# Editing a minibinder against a DUF4843 domain-containing protein

A phenylalanine on a target loop, surrounded by binder side chains, was the landmark of this site on a DUF4843 domain-containing protein from a Saprospirales bacterium. All structures and binding effects described here were computed, not measured.

Target sequence: MKIRLNQLSVLFATIGSLLLFLGCSKDEEPRFRMSVEVFVSFPAEFNTVATHTIELFSLPNFINTRLAQNSMTADQVTSIVAGRGQIIPVSPNVQYQLINNVVVNVSSVDNDDLNEMYYNDFIEFDHNGSLELLSSISELKDIMLDGVFDLQVKYNLRQSLLTETEHKLRFDLLIFD

Starting minibinder, 79 residues: MRFPANGSARRVRLPDGTELLAYVNAVRVGDDDDDDEDTTYAVNLVFIDKDTGERRSYLINAPSEEAAEALVDFIRSLQ

Co-folded model of the target and the binder:
């Protein structure tokens, strides 16, 4: 079994190119992360057919403070995407399995098209504890760099929510340079 | 302009006859860790002109999460 010198070079170049592909996979780390936590009230709601909407307006994100703390200016930001997101109960006896699905959208006054930040398409019937959300991996740079944003929670019920309950929506923003 | 869907807004009438929708929100911003000393706690009192959609907001920094929660509860109790 003989490998000619040209065939060895092609094999080496092929393996090298494949390794470069593996090295070029998204291993970029964000310049920094910031956590934002917002209080959200879910009203009592008996309609299990309609899609329900909660809107919060003019939420400060303090992005400029966090940029300065990380020696970064707004014009150095190339991308902002959502990292881990969750809805955390504050009221006692919250049952997220009474909700079928959730979408979290964001916008701002200057960027008023809604951008999906998170979703959960199907909350398990035996769910317990805090509700994890899936990042839609939308580009949030223009919205978040405004420093003030609007938030919308859309949800469909499985069962009535008998009382108003208090929650925190906690999410990470991943800031890339 | 979007109105709050859950009915948490309150109507405020100014002396010049302007009607505003008013509500309060609370925000925490910091690191992923709960004990980050650089954490900011804020309560934002928001007024939205019902006719034009113009917004006025008053940001209050709070020294702790508990202080922010207490401030929200106090503001909501002013009925």
């Amino acid at each position: 079994m003989k490998i000619r010198l040209n065939q060895l070079s092609v094999l080496f170049a092929t393996i090298g190119s494949l390794l470069l592909f593996l090295g070029c996979s998204k291993d970029e780390e964000p310049r920094f992360r910031m956590s934002v936590e917002v209080f959200v009230s879910f009203p009592a709601e008996f309609n299990t057919v309609a899609t329900h909407t909660i809107e919060l307006f003019s939420l400060p994100n303090f992005i400029n403070t966090r940029l300065a703390q990380n020696s970064m200016t707004a014009d150095q930001v190339t991308s902002i995407v959502a990292g881990r997101g969750q809805i955390i109960p504050v009221s006692p006896n919250v049952q997220y399995q009474l909700i079928n699905n959730v979408v979290v959208n964001v916008s701002s006054v200057d960027n008023d098209d809604l951008n999906e930040m998170y979703y959960n398409d199907f909350i398990e019937f035996d769910h317990n504890g805090s509700l994890e959300l899936l990042s839609s991996i939308s580009e949030l740079k223009d919205i978040m760099l405004d420093g003030v944003f609007d938030l919308q929670v859309k949800y469909n019920l499985r069962q009535s929510l008998l009382t108003e309950t208090e929650h925190k929506l906690r999410f990470d923003l991943l800031i890339f340079d | 302009m979007r109105f709050p869907a859950n009915g948490s807004a309150r109507r405020v009438r100014l002396p010049d006859g302007t009607e505003l929708l008013a509500y309060v929100n609370a925000v925490r911003v910091g690191d992923d860790d709960d004990d980050d000393e650089d954490t900011t706690y804020a309560v934002n009192l928001v007024f939205i002109d019902k006719d034009t959609g113009e917004r006025r907001s008053y940001l209050i920094n709070a020294p702790s999460e508990e202080a922010a929660e207490a401030l929200v509860d106090f503001i909501r109790s002013l009925q």

That phenylalanine, F57, began a target loop running through F62, which lay against the binder's sheet. The binder's second strand paired with the target backbone at S35, E37 and F39, and its helix reached over target F39.

## E69R

In the binder's helix, E69 rested against target F39. The first candidate modeled E69R, which appeared to enhance binding and became the working design. The arginine kept the F39 contact and added a salt bridge to target E166. Reversing the charge probably suited this acidic neighbor while preserving a long side chain against the ring.

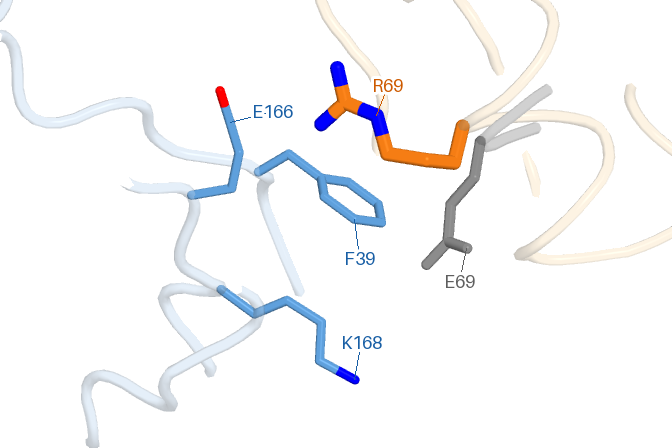
E69R near target F39, E166 and K168, with the old side chain gray, the new one orange and target residues blue. Here and below, any dashes link polar atoms that lie close in one sampled model; a bond that most other predictions lack is treated as absent in the text.

## N25D and D33P

N25, on the binder's second strand, hydrogen-bonded to the backbone of target F57 and touched target L59, while binder loop residue D33 grazed target R170. This candidate was predicted to perform on par with the working design and was not kept. P33 settled against R170, but D25 lost the asparagine's contacts, plausibly because aspartate cannot donate that hydrogen bond. A gain and a loss may have canceled.

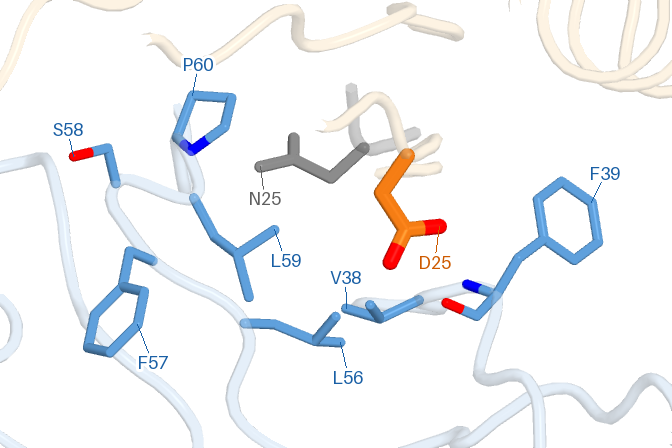
N25D with target V38, F39 and L56 through P60.

## D38F and R55Y

The binder's loop residue D38 bonded through its backbone to target R66 and touched Q69. R55, on its fourth strand, lay against target F57 and V109, hydrogen-bonded to S58 and paired with D150. With both made aromatic, the candidate was predicted to bind far less strongly. No reliable pose emerged, so contacts could not apportion the blame.

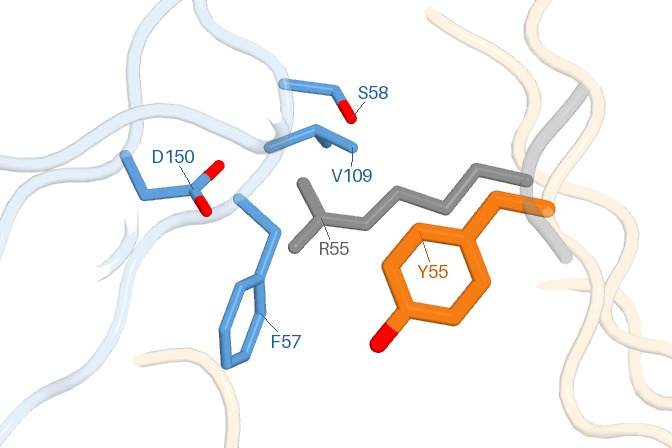
R55Y superposed on the earlier design's pose, with target F57, S58, V109 and D150.

## G30L and R76N

Binder G30 paired backbone to backbone with target S35, and R76, in the binder's helix, brushed target S41 and E166. Together the edits hurt predicted binding badly. L30 kept the pairing and leaned on S35, while N76 had no stable partner. Binder V29 lost target N61 and binder R69 lost F39, although binder R28 gained a salt bridge to target E37. Either edit might have shifted the fit.

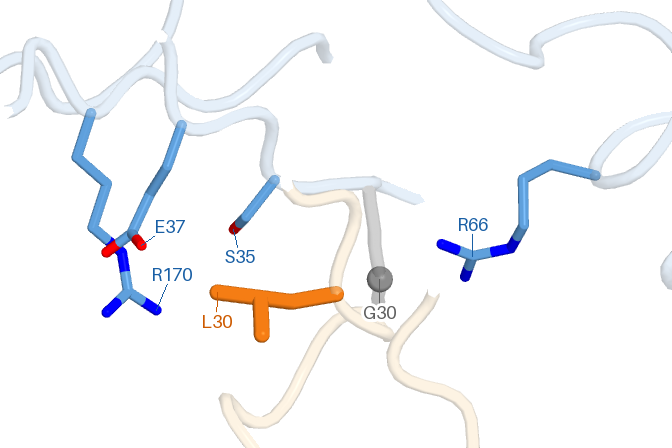
G30L with target S35, E37, R66 and R170.

## T40E

T40, on the binder's third strand, sat against target F62. When modeled, T40E appeared to impair binding severely. The glutamate still reached F62, but the binder lost its N25 bond to target F57, its V27 contact with P60 and its R69 bridge to E166. A charge beside the aromatic ring probably unsettled the wider interface.

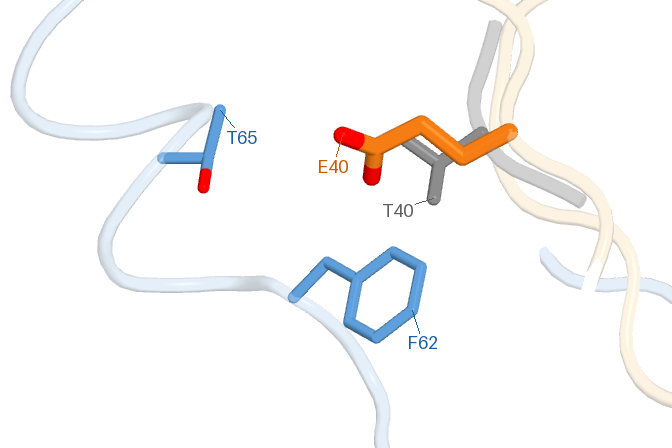
T40E with target F62 and T65.

## D38N

This edit removed the charge from binder D38, which contacted target R66 and Q69. The candidate performed about level with the working design in the prediction and was set aside. N38 only skimmed both residues, suggesting that those contacts contributed little.

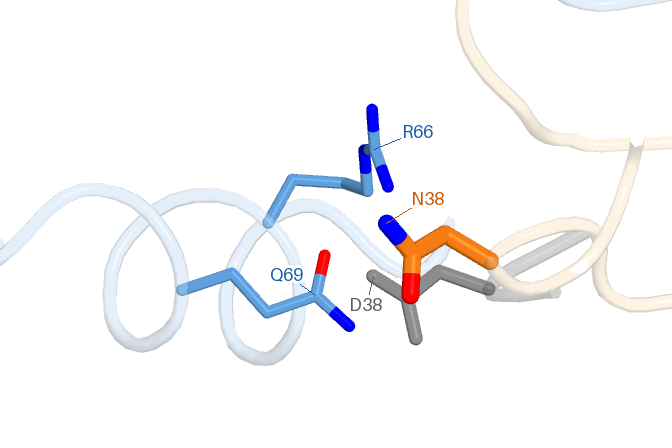
D38N with target R66 and Q69.

## D32E

Binder loop residue D32 made only glancing contact with target S35 and R170. The D32E candidate was predicted to bind about as strongly as the working design, which stayed unchanged. E32 formed a salt bridge with target R33 and a backbone hydrogen bond to R170, but it also approached target D172, where repulsion may have offset the gain.

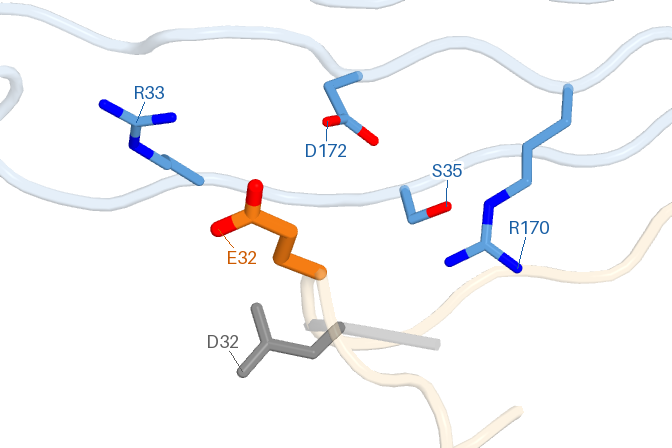
D32E with target R33, S35, R170 and D172.

## N44R

N44, on the binder's third strand, hydrogen-bonded to the backbone of target S58 and touched P60. N44R sharply hurt predicted binding. The binder could not be placed with confidence; arginine was perhaps too long for a position so close to the target backbone.

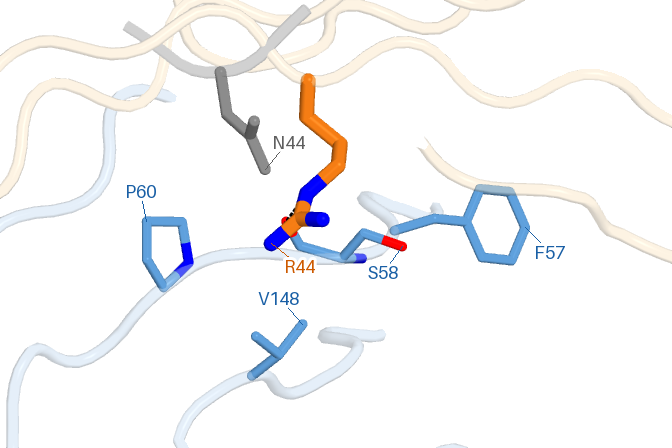
N44R with target F57, S58, P60 and V148.

## A26L

A26, on the binder's pairing strand, set its methyl group against target F39. Modeling A26L suggested weaker binding. The leucine touched F39 and shared a backbone hydrogen bond with it, but binder V27 lost target P60, and the helix lost its salt bridges to target K168 and E166. The extra bulk may have nudged the helix away.

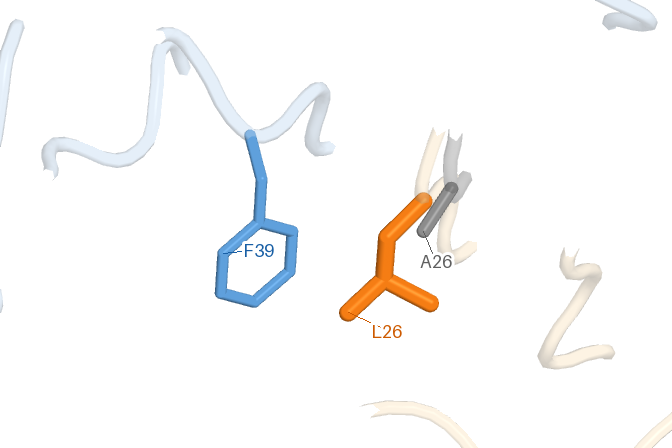
A26L with target F39.

## V27L

Next along that strand, V27 nestled against target L59 and P60. The V27L candidate was predicted to perform far worse than the working design. The leucine met target F62 instead, and binder N25 lost its hold on target F57 and L59. The shorter valine probably let the sheet seat closely against this loop.

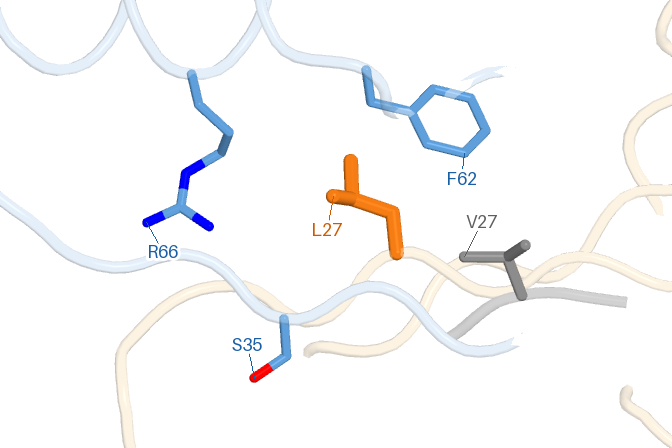
V27L with the old binder superposed on the new pose, beside target S35, F62 and R66.

## R55F

Binder R55, which engaged target F57, S58, V109 and D150, was now edited alone. The R55F candidate was expected to bind far less strongly, and it gave no trustworthy pose. Phenylalanine can supply neither the salt bridge nor the side-chain hydrogen bond, a likely cause. Losing this charge could also explain the earlier candidate containing R55Y.

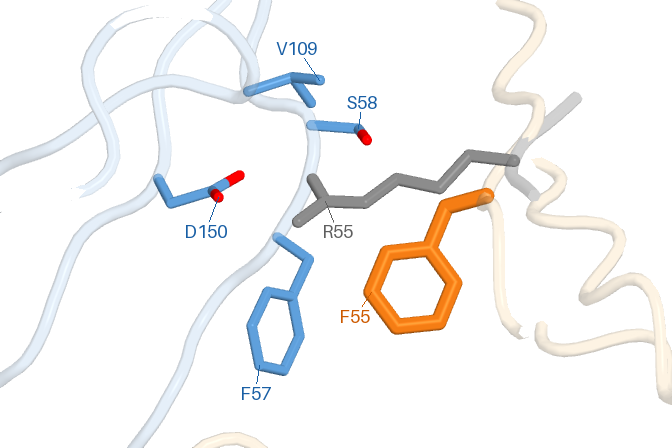
R55F superposed on the earlier design's pose, with target F57, S58, V109 and D150.

## S8D and D33P

Both positions lay in binder loops: S8 had no persistent target contact, and D33 just reached target R170. The pair helped predicted binding and joined E69R in the working design. P33 rested on R170, binder R28 no longer sat near that like charge, and D8 remained unengaged. Proline may have stiffened its loop usefully, but neither edit was tested alone, so neither could take the credit.

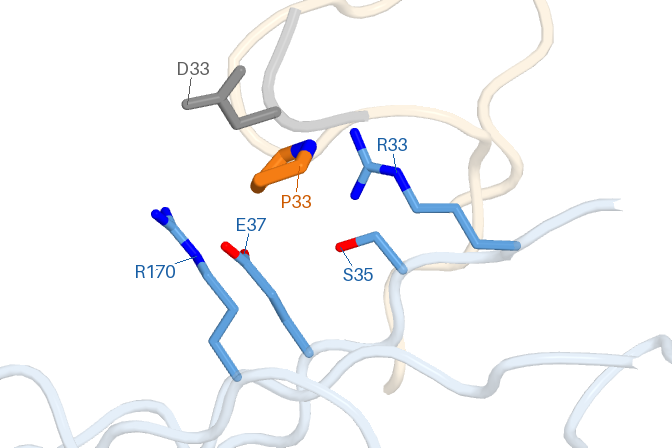
D33P with target R33, S35, E37 and R170.

## Y23Q

Y23, on the binder's second strand, lay against target F57. In the model, Y23Q appeared to enhance binding, and it was carried forward. The glutamine hydrogen-bonded to the backbone of target E55 and F57 and touched L56. Binder R76 gained salt bridges to target E164 and E166, while binder R2 and P4 gave up contacts. An amide probably matched this exposed backbone better than a ring did.

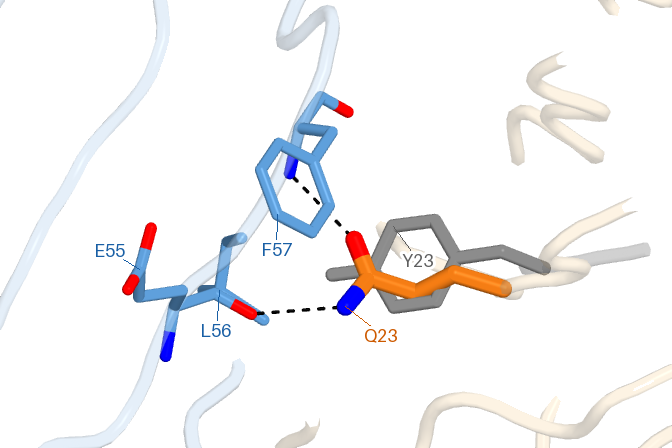
Y23Q with target E55, L56 and F57.

## D38N revisited

In the updated working design, binder D38 still bonded through its backbone to target R66. D38N was predicted to perform about equally and was not adopted. N38 kept that bond and added one to target Q69, and the backbone of binder V29 bonded to R66. Such bonds may gain little where water competes for them.

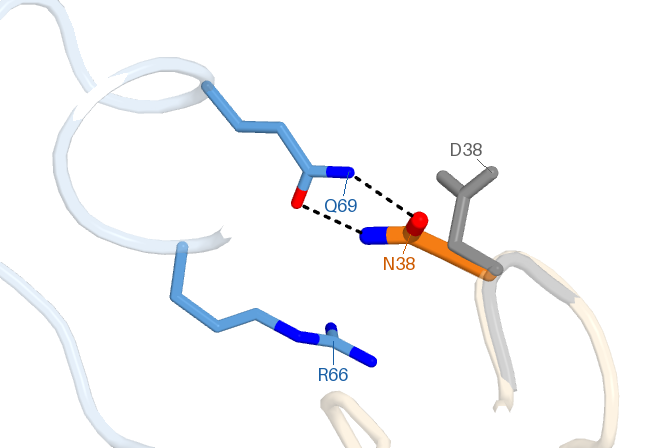
D38N beside target R66 and Q69.

## Q23W and V27I

Binder Q23 held the target backbone at E55 and F57, and binder V27 touched target L59 and P60. With both enlarged, the candidate was predicted to bind far less strongly, and its pose was too uncertain to read. Losing the amide or crowding the loop could each have been responsible.

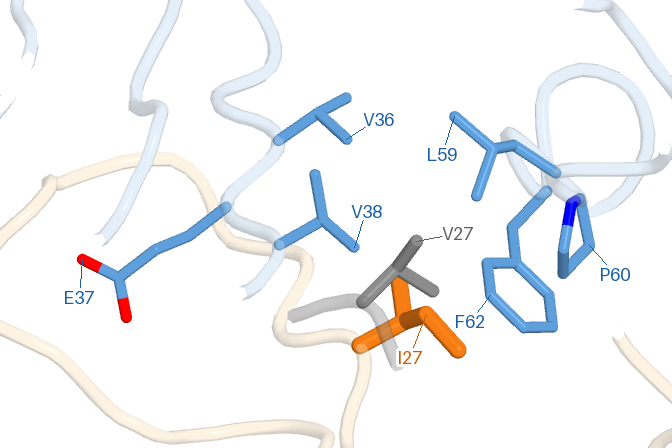
V27I with target V36, E37, V38, L59, P60 and F62.

## What this target wants from a binder

The best design carried S8D, Y23Q, D33P and E69R. It was predicted to bind far better than the starting design, with a confidently modeled interface.

Final sequence: MRFPANGDARRVRLPDGTELLAQVNAVRVGDDPDDDEDTTYAVNLVFIDKDTGERRSYLINAPSEEAARALVDFIRSLQ

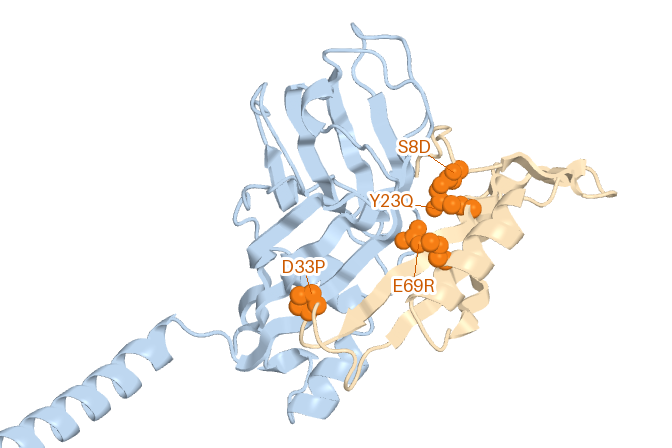
The final complex, with the target pale blue, the binder pale orange and side chains that differ from the start as orange spheres.

The predictions favored a binder strand pairing with target S35, E37 and F39 through G30, R28 and A26, with compact side chains at binder positions 26 and 27. Along the target backbone from E55 to S58 they favored amides, here Q23, N25 and N44. Uncharged side chains covered the target loop: binder V46 and I48 on F57, and binder V29, T40, A42 and L59 on F62.

Positive charge was favored opposite the target's acids, with binder R55 at D150 and the helix arginines R69 and R76 near E164 and E166. In the final model R76 made the helix's salt bridges to that pair, while R69 lay against target F39 and V90.

The predictions argued against leucine at binder position 26 or 27, arginine at 44, glutamate at 40 and an aromatic ring at 55. Conservative edits at binder loop positions 32 and 38 made little predicted difference, even when they added contacts.